Side-chain changes in a nanobody designed against Mini-circle protein

The target, Mini-circle protein from Actinomycetes, has the sequence: MRGPGAELAARSVEPSTLSLLGLVRHLADVERRWFRQVLAGQDAPPRFSSAVNPDGDFDGATPEAAEEAWQVWRDEVAFADQFASEAPDLDVSGHDDWRGEVSLRWVLVHLVEEYARHNGHADLLRERIDGAIGV

The starting binder is a nanobody of 116 residues: EVQLVESGGGQVETGGSLRLSCQASGSTFSSYIMAWFRQRPGKEREFVATITPSGSLATYGSSVKGRFTISRDNAKSTVYLQMNSLKPEDTAVYYCYALYELFGSWGQGTQVTVSS

Predicted structure:
Amino acid sequence: MRGPGAELAARSVEPSTLSLLGLVRHLADVERRWFRQVLAGQDAPPRFSSAVNPDGDFDGATPEAAEEAWQVWRDEVAFADQFASEAPDLDVSGHDDWRGEVSLRWVLVHLVEEYARHNGHADLLRERIDGAIGV
Amino acid sequence: EVQLVESGGGQVETGGSLRLSCQASGSTFSSYIMAWFRQRPGKEREFVATITPSGSLATYGSSVKGRFTISRDNAKSTVYLQMNSLKPEDTAVYYCYALYELFGSWGQGTQVTVSS
Repeated sequence: MRGPGAELAARSVEPSTLSLLGLVRHLADVERRWFRQVLAGQDAPPRFSSAVNPDGDFDGATPEAAEEAWQVWRDEVAFADQFASEAPDLDVSGHDDWRGEVSLRWVLVHLVEEYARHNGHADLLRERIDGAIGV
Repeated sequence: EVQLVESGGGQVETGGSLRLSCQASGSTFSSYIMAWFRQRPGKEREFVATITPSGSLATYGSSVKGRFTISRDNAKSTVYLQMNSLKPEDTAVYYCYALYELFGSWGQGTQVTVSS
């Protein structure tokens, strides 16, 4: 499914690999916020974006950062999977400064929605990568 | 990349039931998070239900909780949505969604129409 054409076209003017890395970095920070910071209560600021650079997840996606981006994302997903597997039920909750108390149930729904929202971006980038490098 | 085909949609009266199926083909189904979304007339696509790869955890949107049940049969590469106590506001195109790591795939959708 296609996402917004103008925004995706702008991101796809750069090498498609860089745009995919931006998405990886973004989703890593999303996983980290909801599982590590909110549900687990750790002091876990975002790895790639910040208050000074809110778009640092995408703006910092360079070829040199590729290995770090994938490793961080896998680490945050692994943490999230372990947290969910150890939770006694879906009503276990954490605190978010804006939303107040949020449950594991809410977080899981939010994450599925987040990945689904970005699905069109990933599909278009994957098509360009496949076409450009023949994989 | 997984291909998804929904079935089981149709017209049903208020209070009735339908069971949607989503058949996956391609790579390993048991590694995918599976979900159902729907798009009601004039609305954006909205979350309905999701289930983990093993089937051990399932959760639902607030408007369908208690009425809809998601399940999966990994041996048949199929996810289901059992919809009970249907209401006119459940009228929508229902989409199957499969997520593996960063990449998701959508089915083509199946129409559910709940008449008064």

Residues are numbered sequentially along each chain, not by an antibody scheme. The site is mostly helical. In the starting model, binder framework residues F37, F47 and W106 cover a largely nonpolar patch formed by target V109, V112, E113 and A116. The binder's CDR2 loop reaches a target loop at L90, while CDR3 spreads across target residues including V24, L27, W70, W73, Y115 and N119. All structures and effects on binding described here are computed, not measured, and may be mistaken. Each trial mutates the incumbent, the best design so far.

Trial 1 makes L57→K in CDR2, where the leucine rests against target L90. Computed binding goes down. The variant cannot be placed on the target with confidence, so the lysine has no reliable contacts to examine. One possible cost is the exchange of a nonpolar contact for a charge that finds no partner in this background.

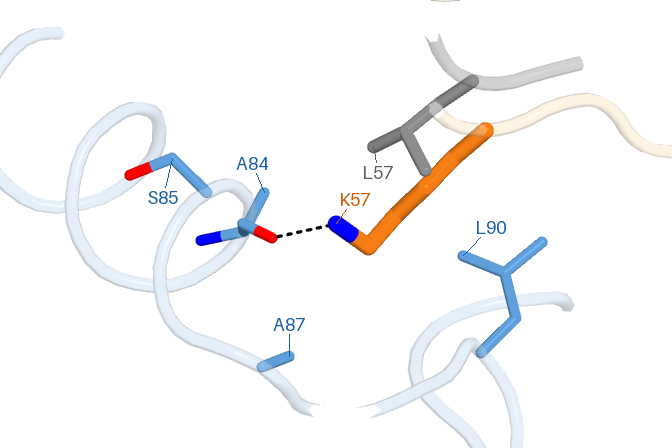
L57→K near target A84, S85, A87 and L90, with the old side chain in gray, the new one in orange and target residues in blue. These views use one predicted model apiece and draw its polar contacts as dashes; only those that persist from model to model count as bonds in the text.

In trial 2, G104→K alters a CDR3 glycine whose backbone forms a hydrogen bond with target N119. The mutation is predicted to be harmful, and no dependable complex emerges. Glycine needs little room and allows unusual backbone angles, and a lysine may forfeit either advantage.

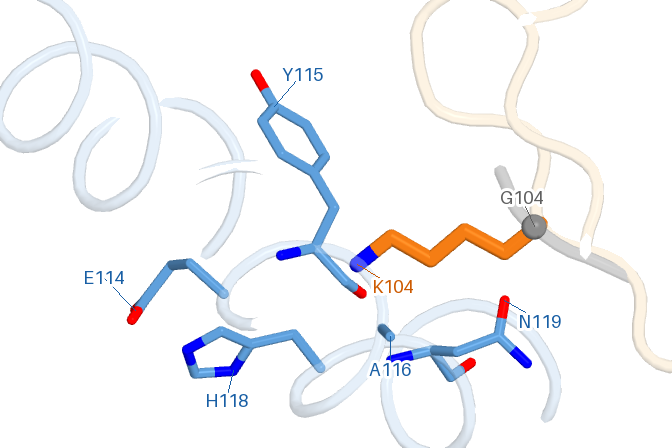
G104→K laid onto the incumbent's pose, beside target Y115, A116, H118 and N119.

Binder F103, also in CDR3, lies against target L20, A122 and R126, and trial 3 introduces F103→S. Predicted affinity falls, and the binder's position becomes uncertain. A small polar serine probably cannot replace the nonpolar surface that the ring buries.

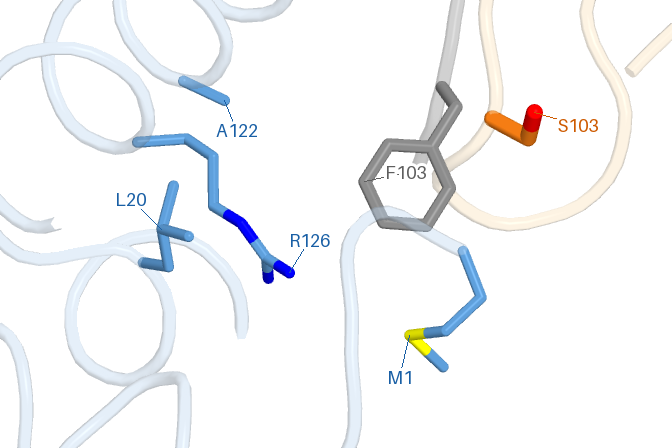
F103→S with target L20, A122 and R126.

Trial 4 tests E101→Y at a CDR3 glutamate that touches target W73. Computed binding goes down. An aromatic ring might seem a natural partner for tryptophan, but the model offers no trustworthy arrangement for this variant, and the contacts leave the loss unexplained.

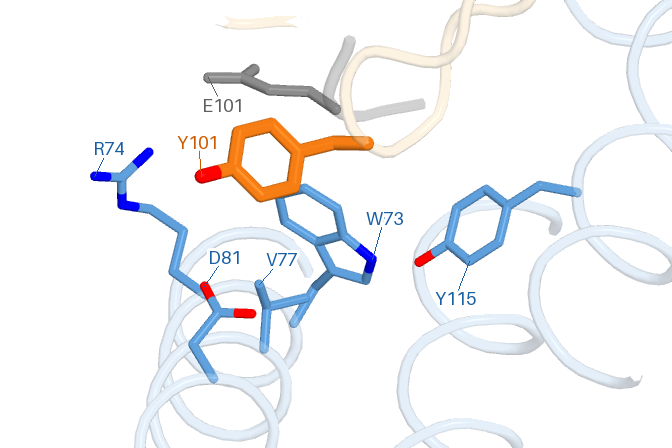
E101→Y laid onto the incumbent's pose, near target W73, R74, V77 and Y115.

The mutation in trial 5 is T59→E, at a CDR2 threonine that only grazes target L90, R105 and V109. It is predicted to be harmful. Glutamate could in principle pair with target R105, but there is no convincing pose to support such a salt bridge. A charge beside the two nonpolar target residues may cost more than it returns.

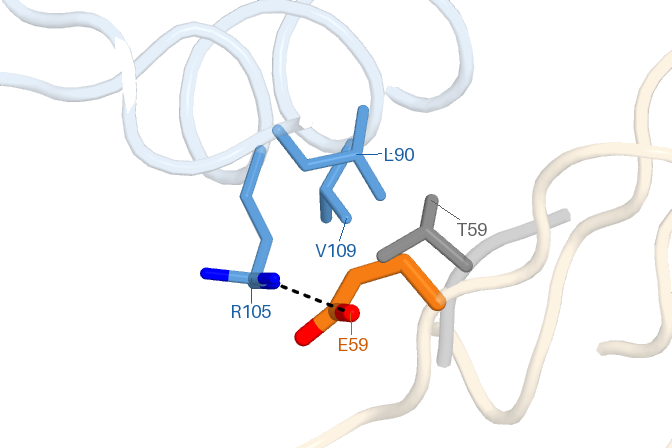
T59→E with target L90, R105 and V109.

Trial 6, still on the starting design, makes Y32→D in CDR1, where the tyrosine has no consistent contact with the target. Predicted affinity rises sharply, and the variant becomes the incumbent. The aspartate has no consistent contact either, but the binder shifts on the site. Binder L57 now meets target D89, binder T59 settles against target R105, and binder Y97 gains target Y115 while leaving N119. Binder E101 parts from target W73, and binder K65 moves away from the like charge of target R105. The benefit appears to be indirect, perhaps arising from how the binder's loops sit, and the contacts do not reveal its cause.

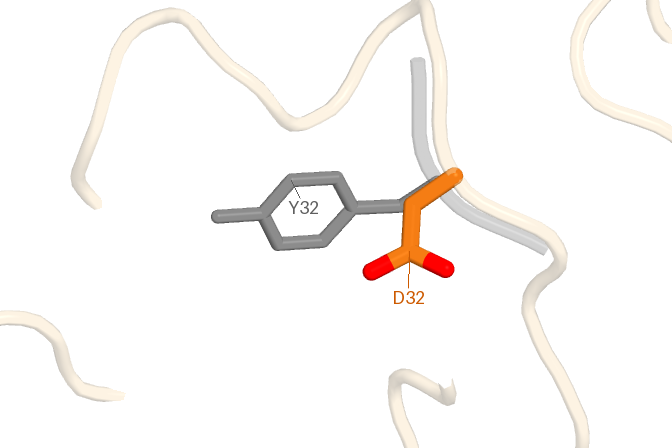
Y32→D, with the earlier binder laid onto the new pose and no target residue close enough to draw.

In the shifted pose, binder F103 sits among target L20, L23, V24, L27 and A122. Trial 7 makes F103→Q, and computed binding goes down steeply, with no well-defined complex. Glutamine is longer than the serine tried earlier but is still polar. Both results suggest that these aliphatic surroundings call for a hydrophobic side chain.

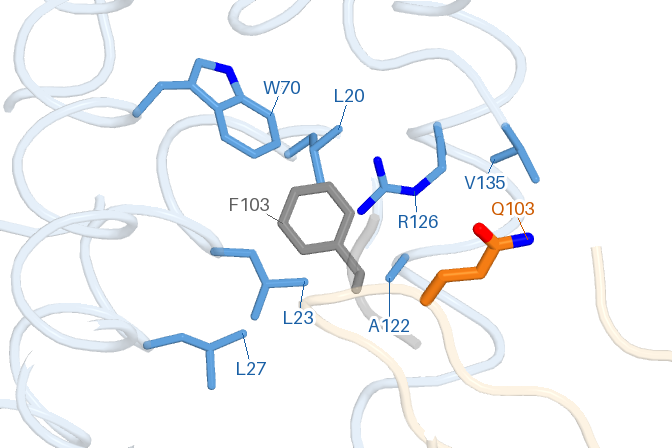
F103→Q among target L20, L23, L27, W70, A122 and R126.

Trial 8 makes L57→K on the incumbent carrying D32, in which the leucine touches target D89 and L90. The mutation is predicted to be helpful and is carried forward. The lysine keeps both contacts, adds one with target A87, and forms hydrogen bonds to the backbone of target A84 and A87. Its hydrocarbon stem probably stands in for leucine while its amino group reaches carbonyls exposed at the end of a helix. Elsewhere, binder T52, P53 and Y97 pick up target L108, D81 and N119 respectively, and binder Y100 loses target E31. The contrast with trial 1 shows that a mutation's value depends on its background: the shifted pose may be what brings these carbonyls within reach.

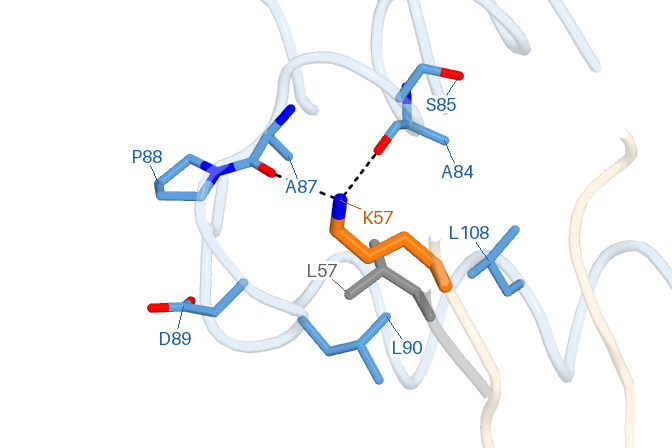
L57→K with target A84, S85, A87, P88, D89 and L90.

In trial 9, T50→Q lengthens a CDR2 side chain that presses against target V112. Predicted affinity falls a long way, and the variant has no reliable placement. Binder F37 and F47 also close around that valine, so a longer polar side chain probably finds neither room nor hydrogen-bond partners.

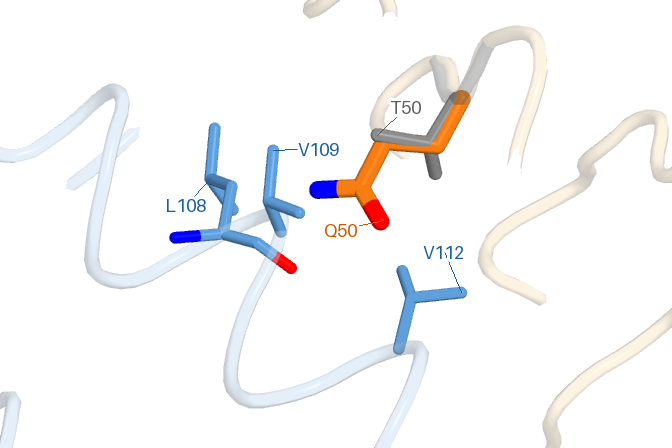
T50→Q laid onto the incumbent's pose, facing target L108, V109 and V112.

Trial 10 makes K57→Y, replacing the lysine that bonds to the backbone of target A84 and A87 and lies along A87, D89 and L90. Computed binding goes down. The tyrosine still touches target D89 and L90 and bonds to the backbone of A87, P88 and D89, but the link to A84 is gone. CDR3 also rearranges: binder F103 trades target R126 for V24 and L27, binder Y100 regains target E31, binder L102 leaves target Y115, and binder G104 loses a backbone hydrogen bond to target D123. A neutral hydroxyl may suit the helix end less well than a positive charge, although the distant changes complicate that reading.

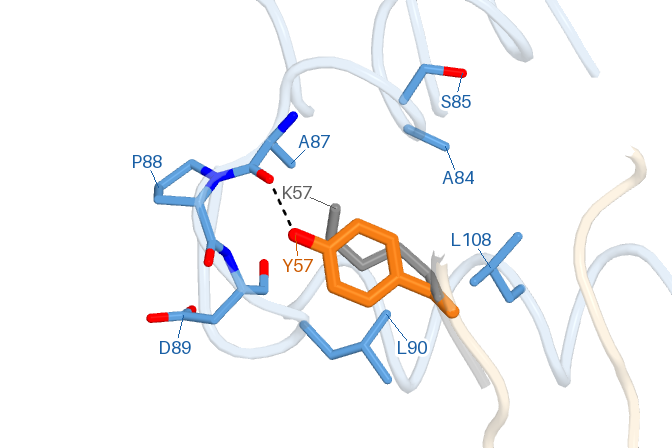
K57→Y with target A84, A87, P88, D89 and L90.

Binder Y97, in CDR3, lies against target Y115, A116 and N119 and forms hydrogen bonds to the backbone of the first two. Trial 11 tests Y97→R, which is predicted to be very harmful and leaves the pose unresolved. A flexible, charged arginine is probably a poor substitute for a ring that both covers the helix and holds a hydroxyl in position.

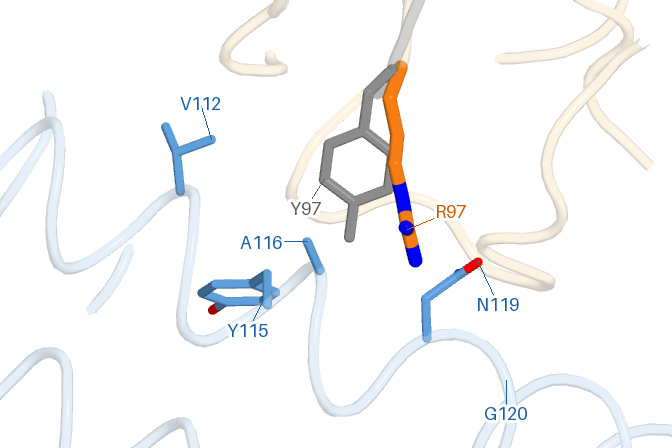
Y97→R laid onto the incumbent's pose, against target V112, Y115, A116 and N119.

Trial 12 introduces F103→L, at a ring whose contact in the current incumbent is with target R126. Predicted affinity rises, and this variant takes over as incumbent. The leucine nestles among target L23, V24, L27, W70 and W73. Binder Y100 recovers target E31, while binder L102 gives up target W70 and Y115 and binder Y97 gives up target N119. Unlike serine and glutamine, leucine keeps the position hydrophobic, and its branched shape seems to fit this cluster better than a flat ring does.

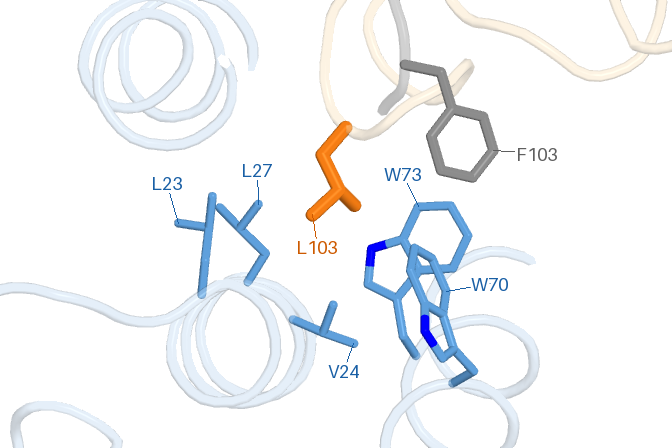
F103→L, with the earlier binder laid onto the new pose, among target L23, V24, L27, W70 and W73.

In trial 13, G104→I replaces the neighbouring glycine, which now only brushes target N119. Computed binding goes down markedly, and no credible complex is found. Isoleucine branches close to the backbone and may crowd the target helix or restrict the shape of CDR3.

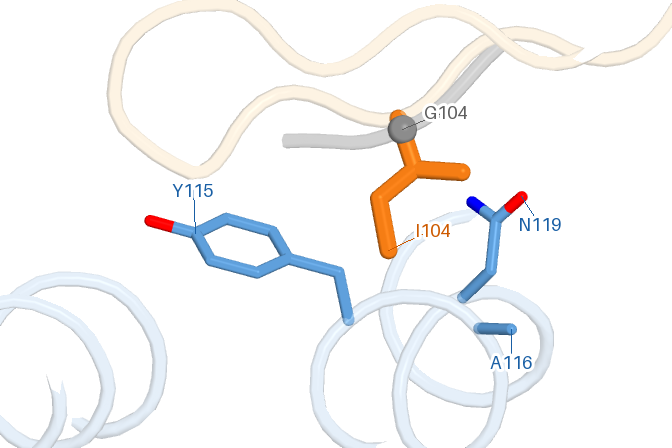
G104→I laid onto the incumbent's pose, near target Y115, A116 and N119.

Trial 14 makes A58→T at a CDR2 alanine in marginal contact with target L90. The mutation is predicted to be harmless but brings no clear gain, so the incumbent keeps its alanine. Threonine touches target L90 just as lightly, which suggests that this side chain contributes little to the interface.

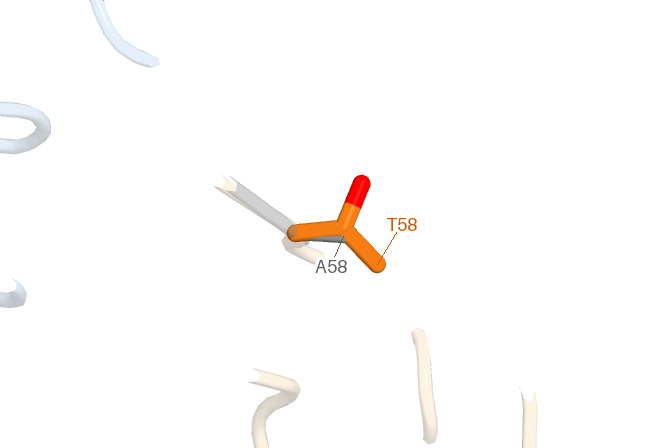
A58→T, with no target residue close enough to draw.

With K57→I, trial 15 exchanges the lysine that spans target A84, A87, D89 and L90 for a branched nonpolar residue. Predicted affinity falls. Isoleucine retains only the contact with target L90, and binder P53 loses target D81. The missing backbone hydrogen bonds are the likely cost, since neither leucine nor isoleucine can supply them and both fare worse than lysine once D32 is present.

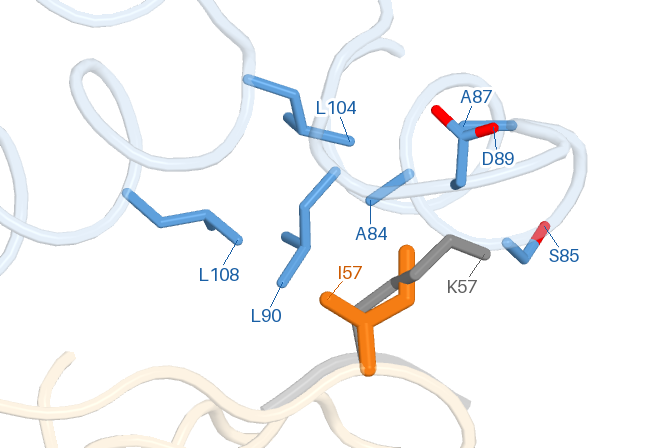
K57→I with target A84, S85, A87, D89 and L90.

Trial 16 tests G104→Y, putting an aromatic ring where the glycine skims target N119. The change is predicted to be strongly harmful, and the binder's placement is again unreliable. As with lysine and isoleucine, either bulk or lost backbone freedom could be responsible.

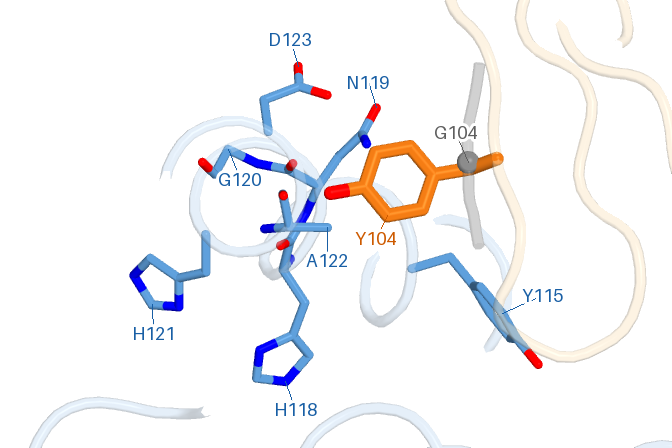
G104→Y laid onto the incumbent's pose, near target Y115, H118, N119, A122 and D123.

Trial 17 makes G104→S, a much smaller addition at the same glancing contact with target N119. Computed binding goes down sharply, with no secure pose. That even serine is so costly suggests that the loop needs a conformation favored by glycine, or that there is no room for any side chain.

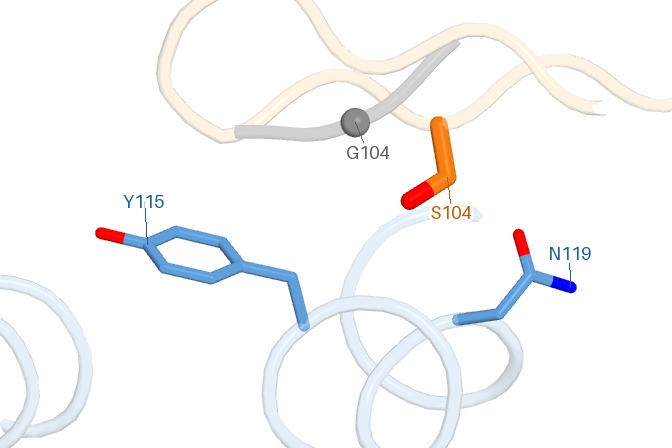
G104→S with target Y115 and N119.

The best design overall is that of trial 12, which carries Y32→D/L57→K/F103→L and has a confidently modelled interface and far higher predicted affinity than the start. Its sequence is: EVQLVESGGGQVETGGSLRLSCQASGSTFSSDIMAWFRQRPGKEREFVATITPSGSKATYGSSVKGRFTISRDNAKSTVYLQMNSLKPEDTAVYYCYALYELLGSWGQGTQVTVSS

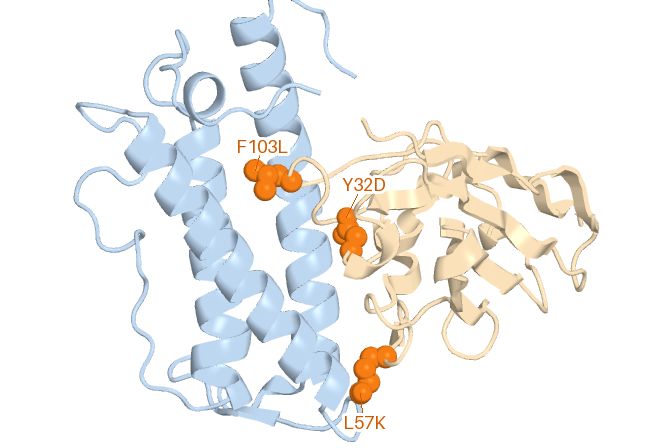
The final complex, with the target in pale blue, the binder in pale orange and the side chains that differ from the start as orange spheres.

The predictions favor a binder that covers the target helix from V109 to N119 with aromatic and other uncharged side chains. Binder F37, F47, T50 and L99 surround target V112, binder Y97 lies on target Y115 and A116 and bonds to their backbone, and binder W106 bonds to target N119. Of these positions only 50 and 97 are tested, and there the compact threonine and the tyrosine are strongly preferred to glutamine and arginine respectively.

On one side of this core, the models favor leucine at binder position 103 for the hydrophobic cluster around target L27, W70 and W73, with binder Y100 bonding to target E31 nearby. On the other, they favor lysine at binder position 57 to reach the backbone of target A84 and A87. That preference appears only with aspartate at binder position 32, which improves computed binding without steadily touching the target. The predictions argue against polar residues at binder position 103, against replacing binder G104, and, at least in the starting background, against T59→E and E101→Y. They also suggest that a rejected mutation can deserve another trial once the pose has moved.